User: The target is a nuclear transport factor 2 family protein from Actinomycetota, and the binder is a 75-residue helical minibinder. What does the site look like?
Target sequence: MAEAHEEIRNLLGRYCEAMDGADWPAVGALFARARLTEEHGHVVAEGAEAVQALYEGGTRLQDGSPGTRHVTSGSIIDLDPDGRGASVRSSYVVLQAAPGLPLQPIISGRYRDRFAPGPDGWHFTERCFLVDQVGDLSHHLTYTLDL
Starting binder: DEEEDDEDFSPEDQAALKKLAKRLAKALGGSEDSKKFAKKYLKALLKHDPEIFEKLMKMNPKQIKKFAKALLVQF

The predicted pose of the binder on its target:
Amino acid sequence: MAEAHEEIRNLLGRYCEAMDGADWPAVGALFARARLTEEHGHVVAEGAEAVQALYEGGTRLQDGSPGTRHVTSGSIIDLDPDGRGASVRSSYVVLQAAPGLPLQPIISGRYRDRFAPGPDGWHFTERCFLVDQVGDLSHHLTYTLDL
Amino acid sequence: DEEEDDEDFSPEDQAALKKLAKRLAKALGGSEDSKKFAKKYLKALLKHDPEIFEKLMKMNPKQIKKFAKALLVQF
């Protein structure tokens, strides 16, 4: 029970660490058995390779760094009664500093996440992205996506 | 800030920027924050990645919406 919460919290933290470090293989690995969805339920990417490609192709680097800090907060973890999954509702803010961009929030929103236990511990099965406030994303996003 | 946009780009590019910004902002929900983001993002894209800007200009409204959704899962 408490061990599941701790594992899930660590997964939330690993996403932030991998994204801010531009460790795209690590981001892909977090979602090896998961799908990324947007607020209307459309699947944007599924599995390690697609997720890695999405972030690697869509993230602008400034001298090898995205200059971002992902802050996930207010996570509400609800374990399924049958022990076969969990839901998490979180808030997020991404801060960025870059040449020409003073340290500032660039976006805020919410994650709606699903998790399941597996042989190697808990893992994501879904991350749904809900956007609330949008600031200046121009120093963060680039597009080589074939959509 | 709109005056700086005019000085940074050719009249053709300014027209393209305004048109695409309106379409992208609508796809992102149409809020004032979405409009500000769309303008800033596309201005930077035109300056730094004009080939991608051109690709976006050729997209229909359904493709722009799909692109906008993919854009926002980058966080």

Model: The target's site mixes greasy and charged surface. Leu54, Tyr92, Ile107, Leu137 and Leu141 offer nonpolar or aromatic contacts, Glu38, Glu46, Glu49 and Glu56 supply negative charge, and a loop from Leu137 to Leu147 runs alongside. The binder meets it mainly through helices 2 to 4 and its C-terminal tail, where Phe75 sits among Tyr92, Ile107 and Leu141. Nothing here was measured in a binding experiment: the structures and the effects alike are a structure prediction model's output.

User: Take the starting binder as the template. What does Leu71→Tyr do, near the end of helix 4?

Model: Leu71 packs against the target's Leu141. With tyrosine there, predicted binding is greatly improved, and this design becomes the template. The pose shifts, and Tyr71 now lies against the target's Glu38, His40 and His42. A larger side chain with a polar hydroxyl plausibly suits that mixed surface better, though the shift changes other contacts too.

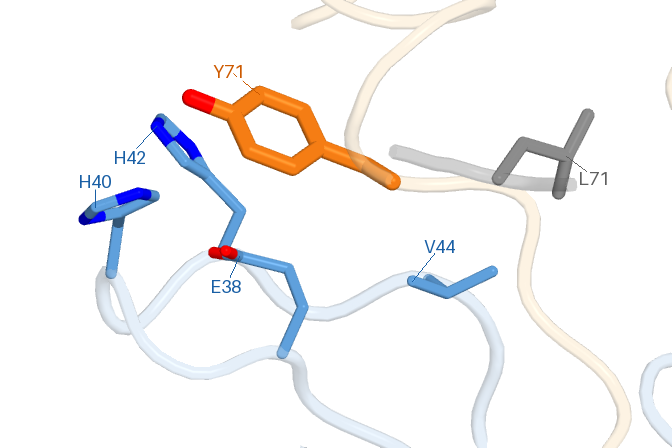
Leu71→Tyr near target residues Glu38, His40, His42 and Val44, with the old binder laid onto the new pose; old side chain gray, new one orange, target residues blue. Throughout, dashed lines are the polar contacts of just the one model drawn; the discussion ignores those that don't recur across predictions.

User: Next along is the tail. What about Val73→Asp?

Model: Val73 packs on the target's Phe129. Predicted binding is sharply reduced by the mutation, so the template stands. Asp73 still touches Phe129, and Val131 as well, but its negative charge sits close to Glu38 and Glu39. Repulsion between like charges is the likely problem.

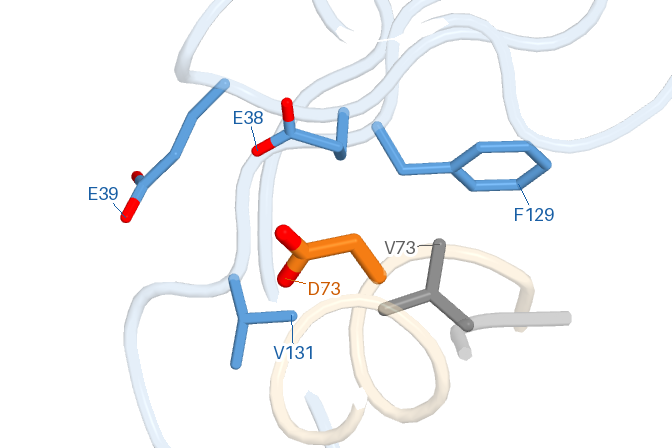
Val73→Asp, drawn with target residues Glu38, Glu39, Phe129 and Val131.

User: Now three mutations at once: Ser34→Ala in helix 2, Ile52→Arg in helix 3 and Ala70→Ser in helix 4.

Model: Ile52 packs on the target's Val43 and Ala45, while Ser34 and Ala70 make only marginal contacts, with Thr142 and Tyr143 and with Leu147 respectively. Together the changes give improved predicted binding, and the triple mutant is the new template. Arg52 packs on Val43 and Val44 and forms a salt bridge with Glu46; positions 34 and 70 remain peripheral. The new charge pair may help, but the three mutations can't be separated.

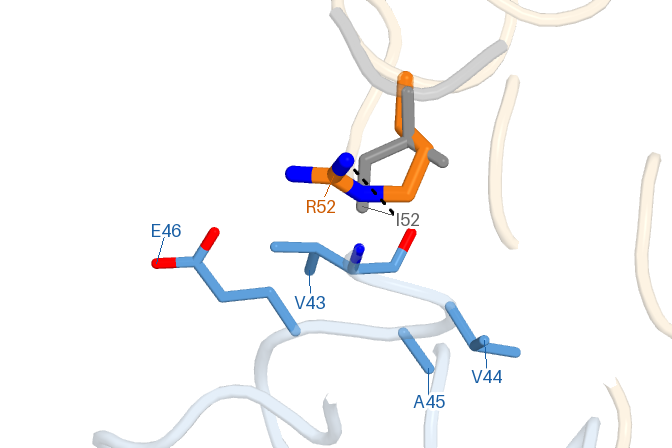
Ile52→Arg beside target residues Val43, Val44, Ala45 and Glu46.

User: Does that template accept Asp49→Leu, Phe67→Tyr and Tyr71→Leu together?

Model: Asp49, in a loop, sits near the target's Glu46, a like charge. Phe67 packs on Val44, and Tyr71 on Glu38, His40 and His42. The combination leaves predicted binding reduced, and the template is kept. Leu49 packs on Val43 and Glu46, Tyr67 on His42, and Leu71 on Tyr143, but Arg52 loses its salt bridge with Glu46. That loss may contribute; the share of each mutation is unknown.

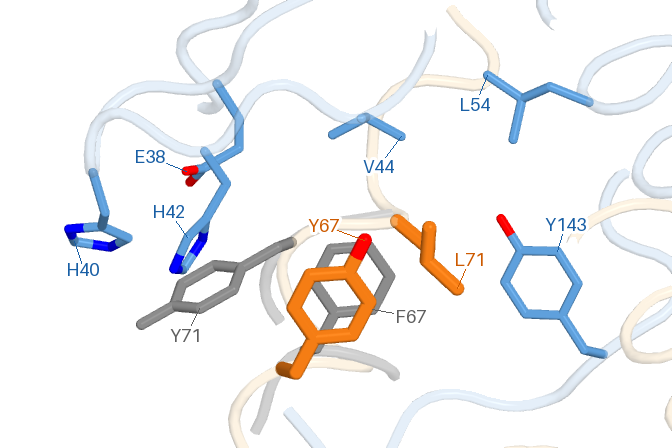
Tyr71→Leu and Phe67→Tyr, with target residues Glu38, His40, His42, Val44, Leu54 and Tyr143.

User: What of Lys40→Arg and Leu45→Phe in helix 2, combined with Arg52→Met?

Model: Lys40 packs on the target's Ala53 and Glu56 and pairs with Glu56 in a salt bridge. Leu45 is only near Val44 and Ala50, while Arg52 holds Glu46. Predicted binding drops sharply, and the template doesn't change. Arg40 keeps every contact Lys40 had, and Phe45 stays marginal, but Met52 finds no lasting contact. Methionine has no charge to pair with Glu46, which may be part of the cost.

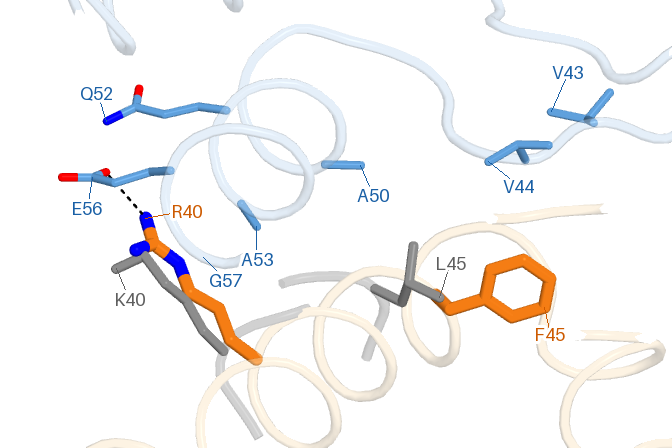
Lys40→Arg and Leu45→Phe around target residues Val43, Val44, Ala50, Gln52, Ala53, Glu56 and Gly57.

User: And Phe67→Tyr by itself?

Model: Phe67 in helix 4 packs on the target's Val44. Alone, the mutation gives reduced predicted binding, so the template holds. Tyr67 packs on His42 instead, and the binder's Tyr41 and Leu72 also lose their packing on Val44. The two side chains differ by one hydroxyl, so added polarity near a nonpolar valine is a reasonable suspect.

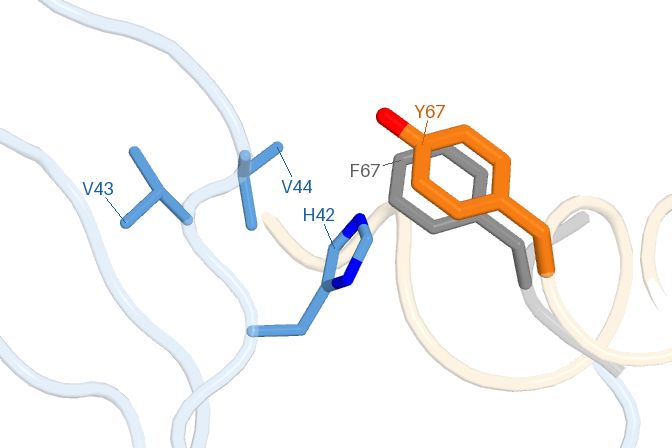
Phe67→Tyr near target residues His42, Val43 and Val44.

User: His48→Gln keeps a polar side chain at the end of helix 2. Is that enough?

Model: His48 packs on the target's Glu49. For glutamine, predicted binding is sharply reduced, and the template remains. Gln48 only skims Glu46, Gly47 and Ala50, and Arg52 no longer pairs with Glu46. Glutamine is polar but lacks histidine's aromatic ring, which may explain the weaker packing.

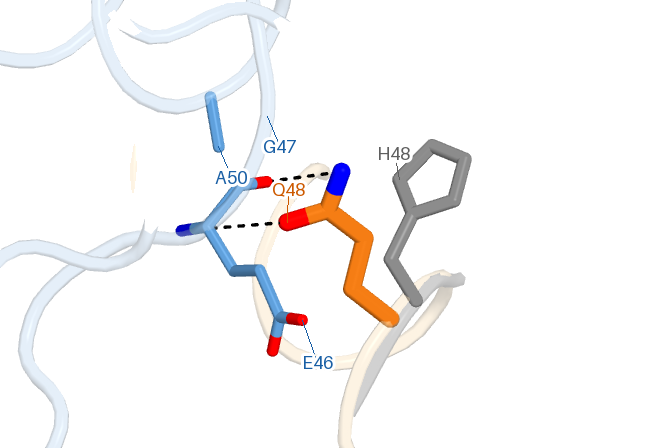
His48→Gln with target residues Glu46, Gly47 and Ala50, the old binder laid onto the new pose.

User: Then Phe37→Leu, Asp49→Gly and Phe75→Leu together?

Model: Phe37 packs on the target's Leu54, Gly57, Gly58 and Tyr143, and Asp49 lies near Glu46. Phe75 packs on Tyr92, Ile107, Leu137, His140, Leu141 and Leu145, while its backbone hydrogen-bonds to Tyr15 and Tyr111. Predicted binding falls sharply, leaving the template in place. The model finds no placement it trusts, so there are no new contacts to interpret. Losing two aromatic rings may matter, but the mutations aren't separated.

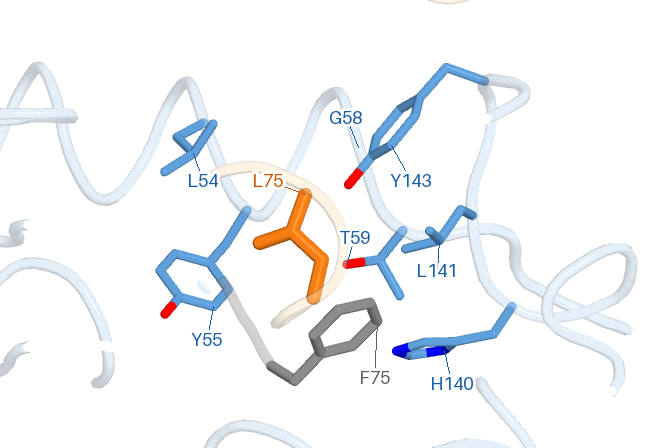
Phe75→Leu, shown with target residues Leu54, Tyr55, Gly58, Thr59, His140, Leu141 and Tyr143.

User: Would methionine serve at that last position? The design is Leu28→Tyr, Ser31→Asp and Phe75→Met.

Model: Leu28 in helix 1 packs on the target's Tyr143, Ser31 lies at the edge near Thr142, and Phe75 has the broad contacts just described. Again predicted binding is sharply reduced, with no change of template. No reliable pose emerges here either. Methionine is nonpolar but not aromatic, a possible factor at position 75, though any of the three could be responsible.

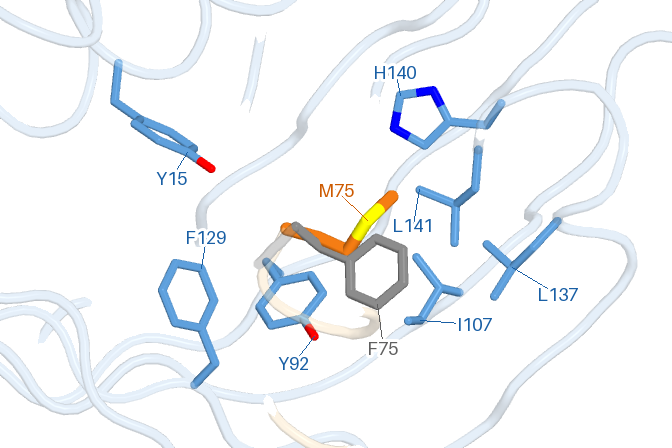
Phe75→Met and target residues Tyr15, Tyr92, Ile107, Phe129, Leu137, His140 and Leu141.

User: What if Tyr71→Leu is made alone, in the current template?

Model: Tyr71 packs on the target's Glu38, His40 and His42. Predicted binding is essentially unchanged, and the template is retained. Leu71 packs on Val44 and Tyr143 instead, with its backbone hydrogen-bonding to Tyr143. These nonpolar contacts may offset the ones lost. Tyrosine's earlier advantage therefore depends on the rest of the binder.

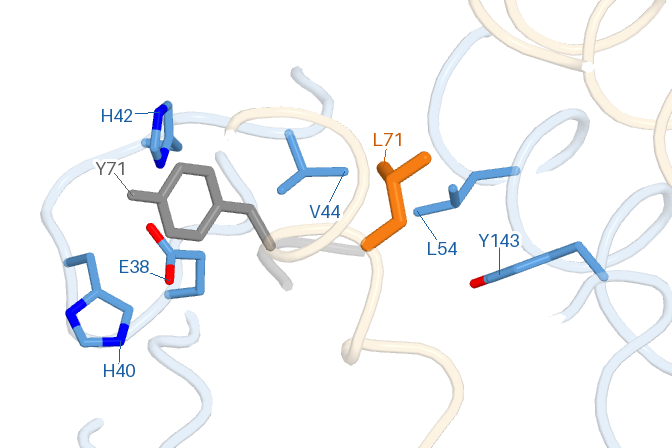
Tyr71→Leu among target residues Glu38, His40, His42, Val44, Leu54 and Tyr143.

User: Consider larger or greasier side chains: Arg52→Trp, Val73→Tyr and Gln74→Ile.

Model: Arg52 packs on the target's Val43 and Val44 and pairs with Glu46. Val73 packs on Val131, Leu145 and Leu147, and Gln74 on Leu36, Val44, Leu54, Tyr55 and Phe129. The trio sharply lowers predicted binding; the template is untouched. Tyr73 keeps its predecessor's contacts and adds Glu38 and Phe129, while Ile74 packs on Leu54, Tyr55, Gly58 and Leu141. Trp52 reaches only His42. It can't replace arginine's charge pairing, one possible cause among three changes.

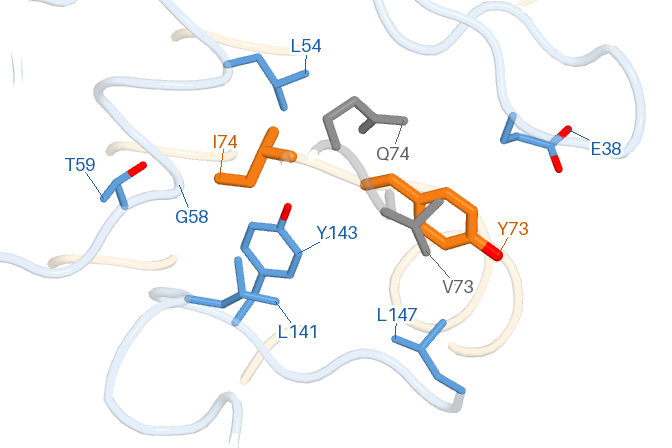
Gln74→Ile and Val73→Tyr, with target residues Glu38, Leu54, Gly58, Thr59, Leu141, Tyr143 and Leu147.

User: How about Ala34→Leu, Arg52→Ile and Phe67→Trp?

Model: Ala34 is marginal near the target's Thr142, Arg52 pairs with Glu46, and Phe67 packs on Val44. Predicted binding is reduced, and the template carries on. Leu34 now packs on Thr142, Ile52 on Val43 alone, and Trp67 on both His42 and Val44. The binder's Asp33 also loses its salt bridge with Arg60. Fewer charge pairs may outweigh the added bulk, but no single mutation can be blamed.

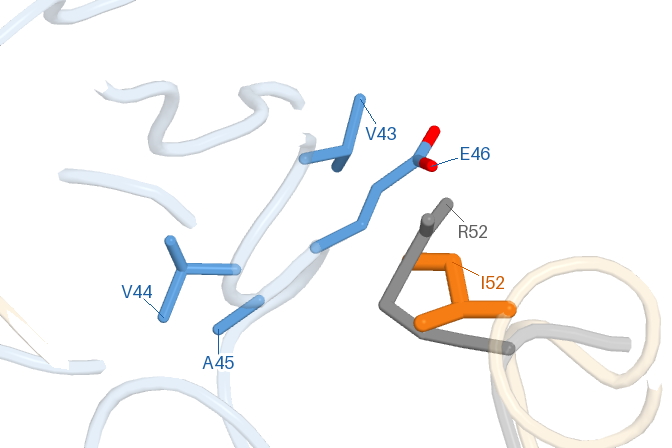
Arg52→Ile next to target residues Val43, Val44, Ala45 and Glu46.

User: And His48→Phe, Leu72→Glu and Gln74→Thr?

Model: His48 packs on the target's Glu49. Leu72 packs on Val44 and Tyr143, with a backbone hydrogen bond to Tyr143, and Gln74 packs across Leu36, Val44, Leu54, Tyr55 and Phe129. Predicted binding is sharply reduced, so the template survives. Phe48 still packs on Glu49 and Thr74 keeps most of its neighbors, but Glu72 has no stable contact. A charged side chain is probably a poor replacement for leucine there, though the mutations came together.

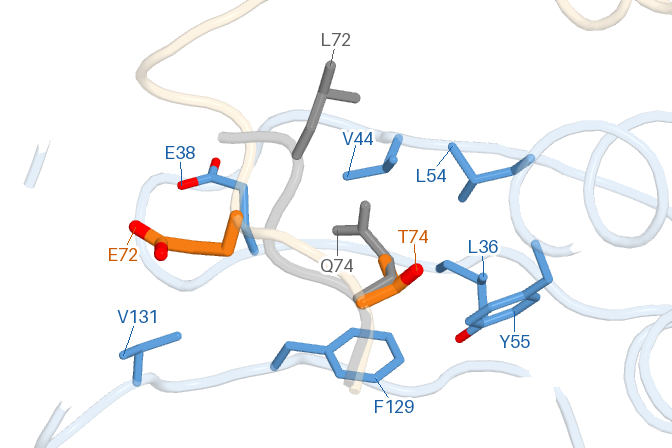
Gln74→Thr and Leu72→Glu near target residues Leu36, Glu38, Val44, Leu54, Tyr55, Phe129 and Val131.

User: What about Ser31→Gln with two added hydroxyls, Phe37→Tyr and Phe67→Tyr?

Model: Ser31 is marginal near the target's Thr142, Phe37 packs on Leu54, Gly57, Gly58 and Tyr143, and Phe67 on Val44. This design has sharply reduced predicted binding, and the template persists. With no dependable pose, contacts can't explain the result. Phe67→Tyr alone costs less, so the remaining changes, or their combination, presumably add to the loss.

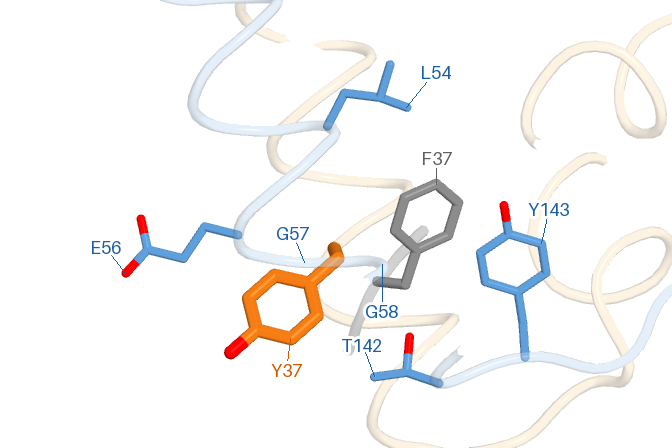
Phe37→Tyr around target residues Leu54, Glu56, Gly57, Gly58, Thr142 and Tyr143.

User: Asp49 faces a like charge. Does Asp49→Leu alone relieve it?

Model: Asp49 sits near the target's Glu46. Even so, predicted binding is sharply reduced, and the template stays. Leu49 packs on Val43 and Ala45, but Arg52 loses its salt bridge with Glu46 and Tyr71 its packing on His40. Those losses may contribute; the contacts don't fully account for so large a drop.

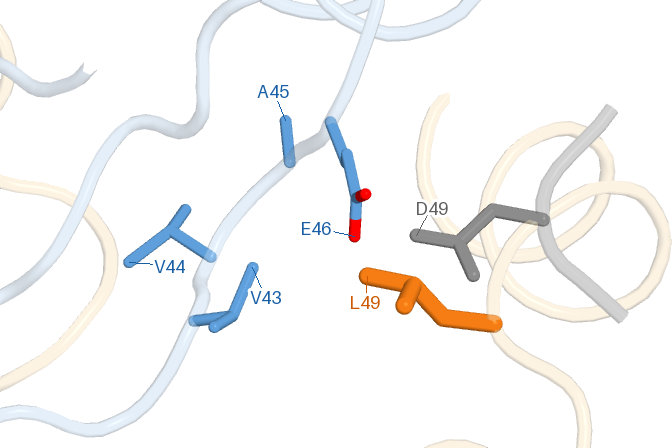
Asp49→Leu with target residues Val43, Val44, Ala45 and Glu46.

User: Finally, Phe67→Leu?

Model: Phe67 packs on the target's Val44. Predicted binding is about the same with leucine, and the template is not replaced. Leu67 packs on His42, as Tyr67 does, yet without tyrosine's penalty. That fits a position that tolerates different nonpolar shapes better than an added hydroxyl.

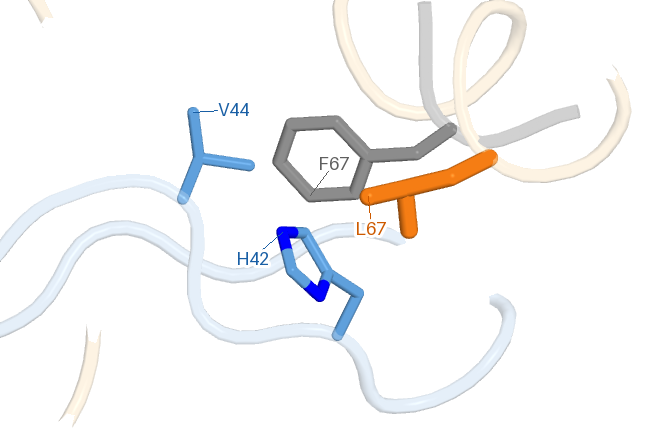
Phe67→Leu beside target residues His42 and Val44.

User: Which design is best overall?

Model: The best is the template carrying Ser34→Ala, Ile52→Arg, Ala70→Ser and Leu71→Tyr, with predicted binding greatly improved over the starting binder.
Final binder: DEEEDDEDFSPEDQAALKKLAKRLAKALGGSEDAKKFAKKYLKALLKHDPERFEKLMKMNPKQIKKFAKSYLVQF

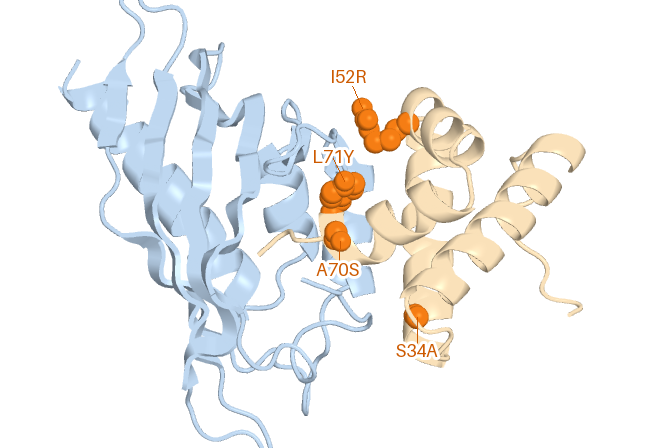
The whole final complex, target pale blue and binder pale orange, with side chains that differ from the start as orange spheres.

User: So what does this target want from a binder?

Model: The predictions favor a nonpolar tail. Phe75 has the broadest contacts, and both designs that replace it fail, though always alongside other changes. Position 73 favors valine over aspartate, since Glu38 and Glu39 are close; Leu72 probably needs to stay nonpolar. In helix 4, position 67 accepts phenylalanine or leucine but not tyrosine, and position 71 accepts tyrosine or leucine in the final context.

Around the target's glutamates, positive charge looks useful: Arg52 pairs with Glu46 and Lys40 with Glu56. Every replacement of Arg52 accompanies a loss, but none is tested alone. His48 is favored over glutamine, and Asp49 over leucine despite its awkward neighbor. Phe37 also looks worth keeping, with less certainty. The main things to avoid are negative charge near Glu38 and Glu39, and trading Asp49 for grease simply because it faces Glu46.